Minibinder replacements against a Sordariales RNA helicase

The target is an RNA helicase from Sordariales, possibly a single domain of it: MATKFPPQRLLSHQSIPTMVHHYYLFLNQRLKDAHLVHLCNEAQKASQTTAIFTRSVSETQRVSRLLNTLKIGVVSLQSDLSPSARAASLDKLRRKECYAIVTTDVTAAGLDPIPQVDRIINFSLTWKMNPEIYTQRISNISHVGNLGLAITFVTQ

The starting minibinder is: ELEFLFILFQIMQYAAKNYKVVVDEEEFKEFFKRLKEKLKSKGASGKAIRFLEFMEKKMKELRKR

Co-folded model of the target and the binder:
Amino acid sequence: MATKFPPQRLLSHQSIPTMVHHYYLFLNQRLKDAHLVHLCNEAQKASQTTAIFTRSVSETQRVSRLLNTLKIGVVSLQSDLSPSARAASLDKLRRKECYAIVTTDVTAAGLDPIPQVDRIINFSLTWKMNPEIYTQRISNISHVGNLGLAITFVTQ
Amino acid sequence: ELEFLFILFQIMQYAAKNYKVVVDEEEFKEFFKRLKEKLKSKGASGKAIRFLEFMEKKMKELRKR
Repeated sequence: MATKFPPQRLLSHQSIPTMVHHYYLFLNQRLKDAHLVHLCNEAQKASQTTAIFTRSVSETQRVSRLLNTLKIGVVSLQSDLSPSARAASLDKLRRKECYAIVTTDVTAAGLDPIPQVDRIINFSLTWKMNPEIYTQRISNISHVGNLGLAITFVTQ
Repeated sequence: ELEFLFILFQIMQYAAKNYKVVVDEEEFKEFFKRLKEKLKSKGASGKAIRFLEFMEKKMKELRKR
């Protein structure tokens, strides 16, 4: 909000909020895993963190196993984690011991919210998706620093 | 079902209002071409085909550079 008197309505370059670019990848369903792996590797090489939003607990587990099998370090948030196990998992992301987190909307919204990230990936669209849920996912992108990316996989 | 197209449009419309939206034109065209072919092979009504074509057009209009 601009002030009434001071001409200092301009902010320093450090006060400029992070811009977010929204990518929509129109993919064949069978190519989703390959694209995810590529994007996660690219982000890790750039020292950028990624939150991957799935539609279900089972999808979270499957994606987590895929990434771990390919030696891509990932934090998997599941609804059955104890508070201490959840905190330990989130600390790995905070310390950049892992560069990716896989979760559902419900699990990400716990009392200990996930850390802000550089990028989000909407791995699957659901019939419950809407602008409000989409906006909540975007709110996890850091407001300072790098250009933020929101990447959505669109499949048939 | 085609309901996901309406949902996708709402999300893209929100994004285009506030942020830059990026879509690869060739991937987009191929996706809709394949979806239309799939619907026709399943005997989809003219209404369903027109809805698909309408949504494709509306999504194209959201791409601003």

All structures and binding effects described here are inferred by computation, not observed in experiments.

Binder loop residue V22 lies against target Y23 and forms backbone hydrogen bonds with target H22 and Y24. Which binds more strongly, the V22->H mutant or the incumbent, meaning the best design so far?

Prediction: The mutant appears stronger and becomes the incumbent. The histidine keeps those contacts and also touches and hydrogen-bonds to target H21. A polar ring probably suits this strand edge because it offers a side-chain bond that valine cannot.

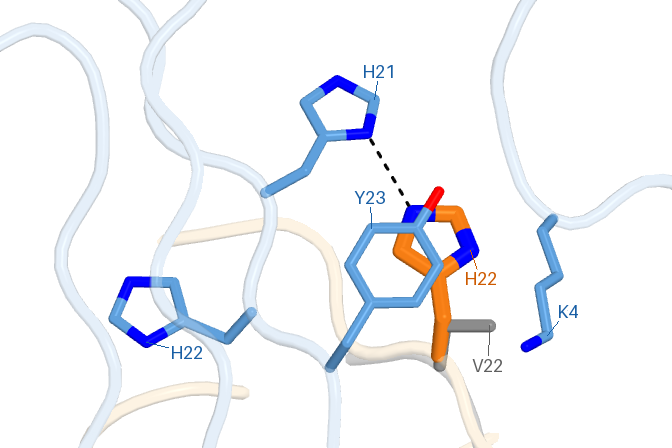
Binder V22->H beside target H21, H22 and Y23, with the old side chain gray, the new one orange and target residues blue. The close-ups each come from a single predicted structure, whose polar contacts are dashed; the discussion ignores those that don't recur across predictions.

Binder E3, near the start of the chain, has no lasting target contact. What does E3->R do to the interaction?

Prediction: Nothing notable, and the incumbent stays. Arginine finds no steady partner either, which likely explains why reversing the charge matters so little.

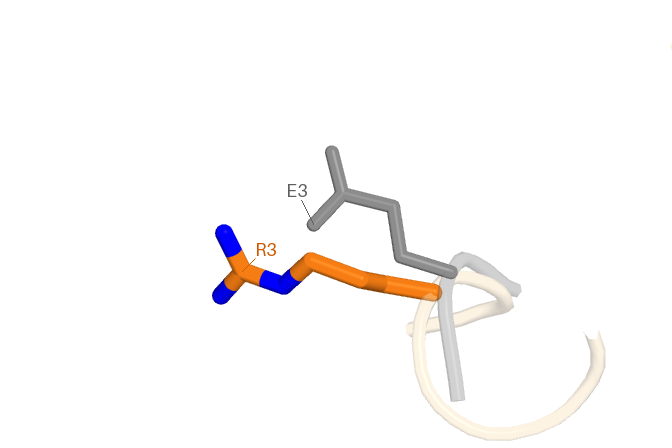
Binder E3->R, with no target residue near enough to draw.

Binder L8, in the first helix, meets target Y24, F26 and V154; binder H22 bonds to target H21; and binder L35, in the second helix, touches target Q156. Does L8->V + H22->V + L35->S help or hurt binding?

Prediction: It hurts, and the mutant is dropped. V8 reaches only target V154 and V22 loses target H21, although S35 hydrogen-bonds to target Q156. Undoing the earlier histidine gain plausibly contributes, but the three effects are not separated.

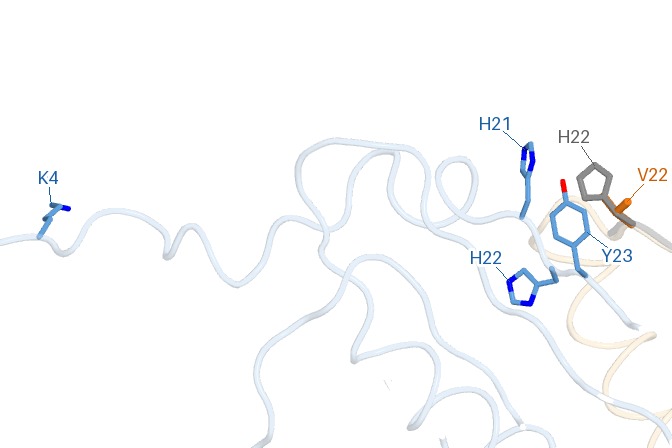
Binder H22->V beside target H21, H22 and Y23.

Binder L8 and its helix neighbour M12 both rest on target Y24, while binder loop residue Y19 contacts target V20 and H22. What is the impact of L8->Y + M12->V + Y19->T?

Prediction: Strongly negative, most likely, so the incumbent remains. The mutant cannot be placed reliably on the target, leaving its contacts unknown. Crowding by Y8 or lost coverage from the two smaller side chains could be responsible.

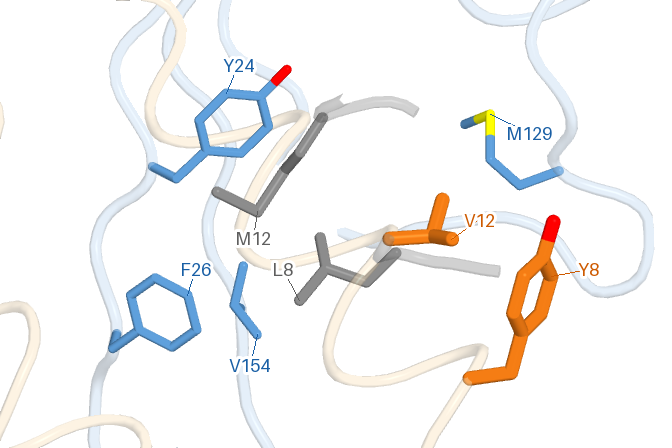
Binder L8->Y and M12->V, overlaid on the incumbent's complex near target Y24, F26, M129 and V154.

Binder I7, in the first helix, touches target M129. Binder loop residue K20 touches target H21 and pairs its backbone with target H22, and binder F28, in the second helix, meets target F26. Is complex formation favoured or disfavoured by I7->V + K20->E + F28->P?

Prediction: Heavily disfavoured, and none is kept. All three positions retain their partners and E20 adds a hydrogen bond to target H21, though binder I11 loses target Y24. These contacts hardly explain so large a fall; proline may disturb the second helix.

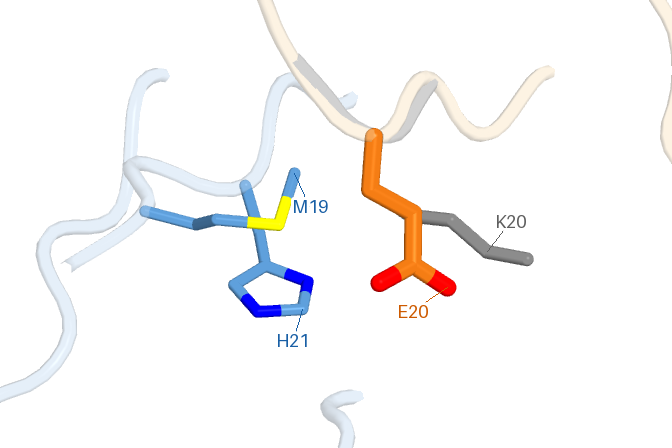
Binder K20->E beside target M19 and H21.

In the binder's first helix, Q10 touches target P131 and M12 touches target Y24. In its second, F31 spans target F26, V154, T155 and Q156. How does Q10->H + M12->P + F31->M rank against the incumbent?

Prediction: The incumbent binds far more strongly and stays. No dependable arrangement emerges for the mutant complex. Proline in mid-helix is a suspect because it cannot donate a backbone hydrogen bond, but losing the F31 ring may also matter.

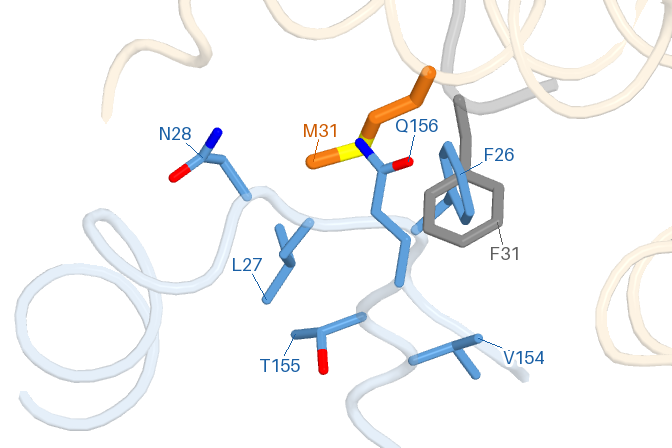
Binder F31->M near target F26, L27 and V154 to Q156.

Binder Y14, in the first helix, lies against target P131 and Y134 and hydrogen-bonds to target T135. Binder E27 grazes target L25 to L27, and binder F28 meets target F26. What does Y14->V + E27->A + F28->M do to the interaction?

Prediction: It loosens the interaction and is discarded. V14 keeps only target P131, A27 just brushes target F26, and M28 still rests on that ring. Removing two aromatic side chains may thin the interface, though no single replacement can be blamed.

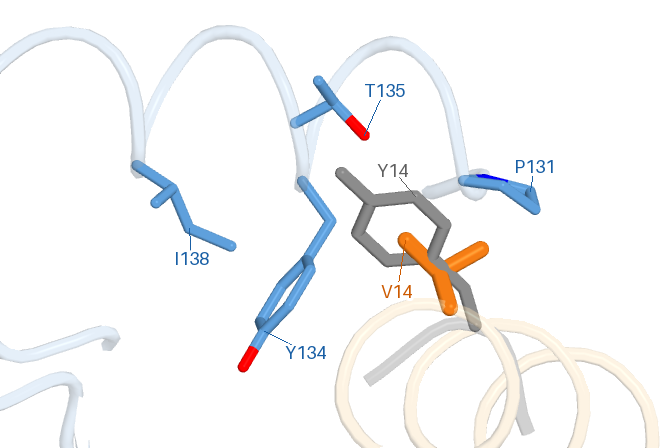
Binder Y14->V beside target P131, Y134, T135 and I138.

The binder's first residue, E1, only skims target Q156. Does E1->D help or hurt?

Prediction: Neither, so the incumbent stands. The shorter acid has no persistent contact, and the original touch was probably too faint to matter.

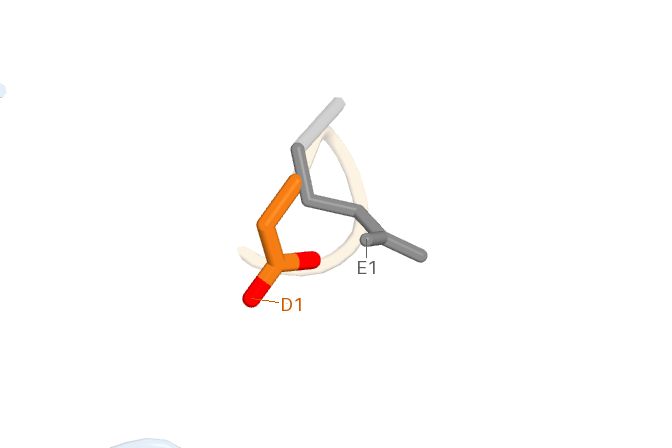
Binder E1->D, with no target residue in drawing range.

Binder I7 contacts target M129, binder K20 lies along target H21 and H22, and binder F31 covers target F26 and V154 to Q156. How does I7->P + K20->P + F31->W affect binding?

Prediction: Positively, most likely, and all three enter the incumbent. W31 keeps the old partners, adds target L27, and hydrogen-bonds to the backbones of target L27 and V154, while its own backbone bonds to target Q156. P20 preserves the backbone pairing and adds target M19, whereas P7 only grazes target W127 and M129. Tryptophan's larger ring and polar NH offer an appealing explanation, but proline may also steady the loop, and none is tested alone.

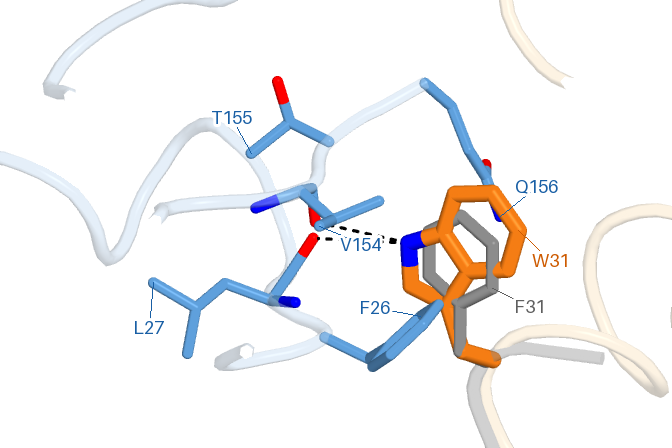
Binder F31->W among target F26, L27, V154, T155 and Q156.

Binder R34, in the second helix, lightly brushes target N28 and Q156. Does R34->D favour or disfavour complex formation?

Prediction: Neither, and it is not adopted. Aspartate grazes only target Q156, suggesting a peripheral position. Binder Y14 also loses its hydrogen bond to target T135, at no evident cost.

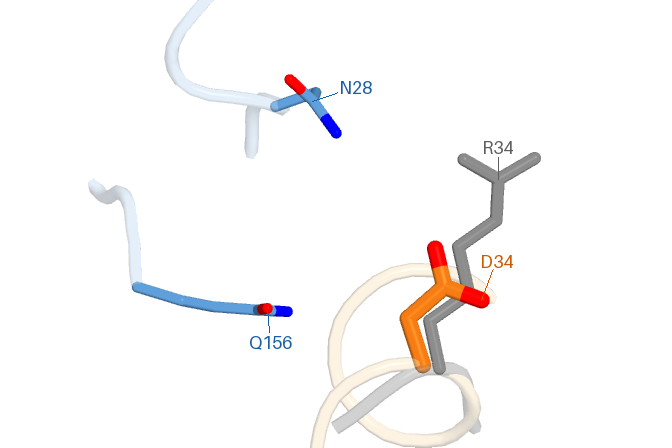
Binder R34->D near target N28 and Q156.

Binder E3 still lacks a steady partner in the current incumbent. Which binds more strongly now, the incumbent or its E3->R mutant?

Prediction: They look equivalent, so E3 stays. Arginine now skims target W127, apparently too lightly to help.

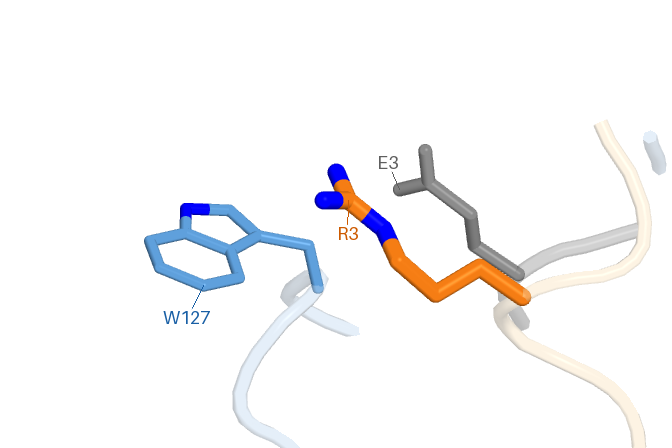
Binder E3->R near target W127.

Binder Y14 still contacts target P131, Y134 and T135. What does Y14->V do on its own?

Prediction: Nothing notable; the interaction holds and the incumbent is unchanged. Valine keeps just target P131, while binder M12 loses target F26 and binder A15 loses target Y24. The tyrosine seems dispensable here, so the earlier loss involving Y14->V may reflect its companion replacements or the older background.

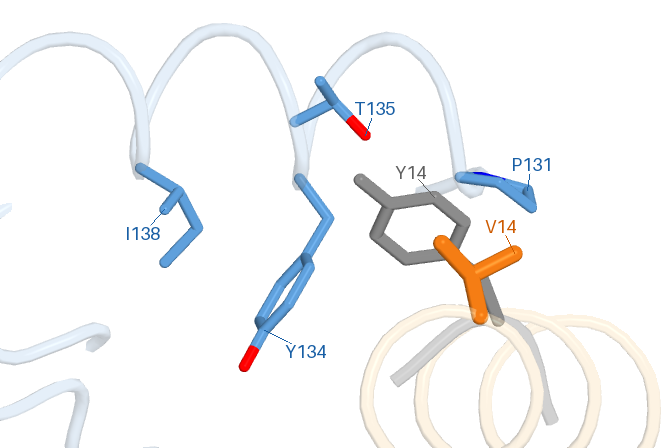
Binder Y14->V facing target P131, Y134, T135 and I138.

Does Y14->D, which puts an acid where the binder's ring meets target P131 and Y134, help or hurt?

Prediction: Neither, and tyrosine is retained. Aspartate scarcely reaches target P131, and the same contacts of binder M12 and A15 disappear. Tolerance of both valine and aspartate suggests that this position contributes little.

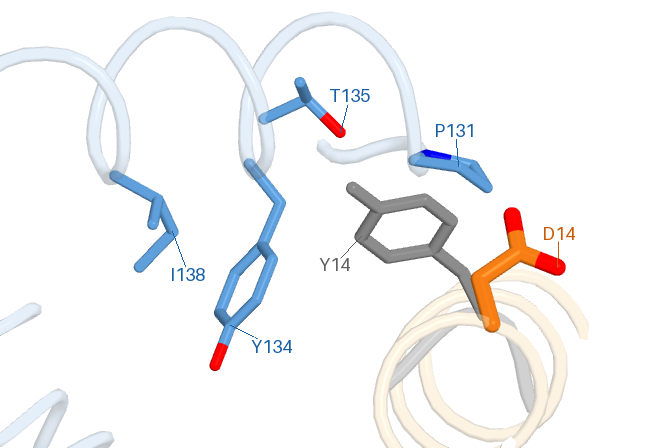
Binder Y14->D facing target P131, Y134, T135 and I138.

Binder L8 now rests on target F26 and V154. What is the impact of L8->V alone?

Prediction: Negligible, most likely, and the incumbent stays. Valine keeps only target V154, but binder M59 gains target F26, binder I11 gains target L125 and binder P7 settles against target M129. These new contacts may compensate for the shorter side chain.

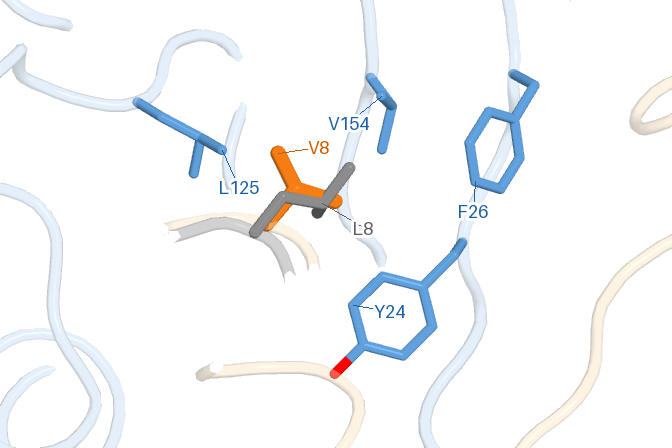
Binder L8->V near target Y24, F26, L125 and V154.

Binder A15, in the first helix, sits against target H22 and Y24. Is complex formation favoured or disfavoured by A15->I?

Prediction: Strongly disfavoured, so alanine remains. Isoleucine contacts target Y134 instead, and the binder shifts: its L8 loses target F26 and V154 and its Q10 loses target P131, while its M12 and Y19 find new contacts. The space beside the two target rings probably cannot fit a bulky, branched side chain.

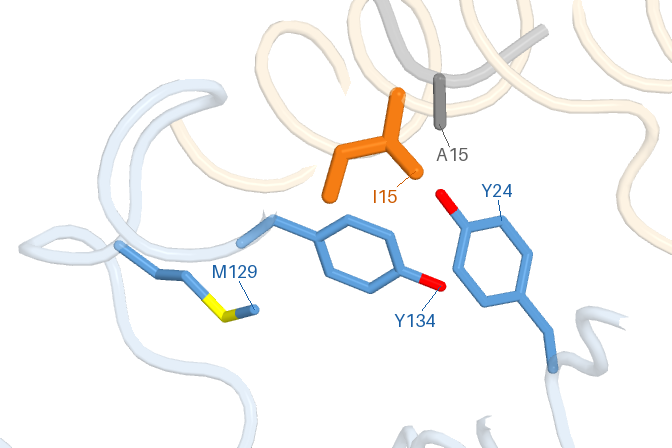
Binder A15->I near target Y24, M129 and Y134, with the incumbent overlaid on the mutant's complex.

Binder F9, E37 and K60, one in each helix, make no sustained target contact. How does F9->Y + E37->D + K60->T rank against the incumbent?

Prediction: The two appear equally strong, and the incumbent is kept. The new residues also stay clear of the target, presumably leaving the interface undisturbed.

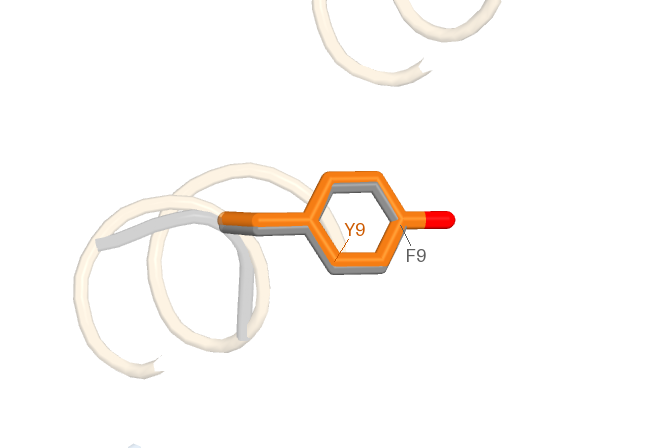
Binder F9->Y, with no target residue close enough to show.

Binder F4, in the first helix, grazes target V154 and T155; binder L8 meets target F26 and V154; and binder loop residue V21 rests on target Y24. What does F4->W + L8->I + V21->S do to the interaction?

Prediction: It loosens the interaction greatly and is rejected. W4 meets target Q156, I8 trades target F26 for L125, and S21 only brushes target H22 and Y24. Binder I11 and A15 also lose target Y24, and binder Y14 loses target Y134. Uncovering target Y24 is a plausible cause, though the replacements share the responsibility in unknown proportions.

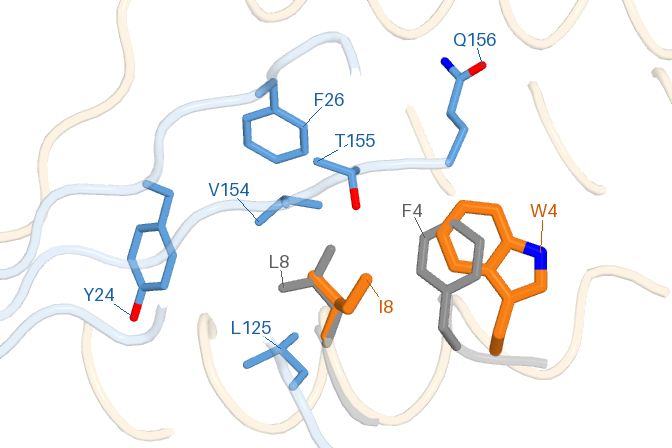
Binder L8->I and F4->W near target Y24, F26, L125 and V154 to Q156.

The best design overall carries I7->P + K20->P + V22->H + F31->W and is predicted to bind more strongly than the start: ELEFLFPLFQIMQYAAKNYPVHVDEEEFKEWFKRLKEKLKSKGASGKAIRFLEFMEKKMKELRKR

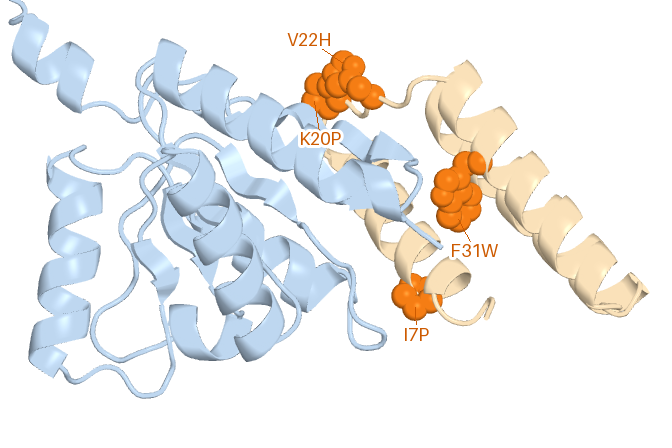
The final complex, with the target pale blue, the binder pale orange and side chains that differ from the start as orange spheres.

What does this target want from a binder? The predictions favour nonpolar cover over target Y24 and F26, supplied by binder L8, I11, M12, V21, V23 and F28, with a small residue such as alanine at binder position 15. They favour a binder loop that pairs its backbone with target H22 and Y24, with histidine at position 22 reaching target H21. Tryptophan at binder position 31, bonding to the target backbone at L27 and V154, is favoured in company with prolines at 7 and 20.

Binder positions 1, 3, 14 and 34 tolerate the replacements tried, and position 8 accepts valine. The predictions argue against bulk at binder position 15 and, less certainly because they come from combined replacements, against proline at 12 or 28, tyrosine at 8 and serine at 21.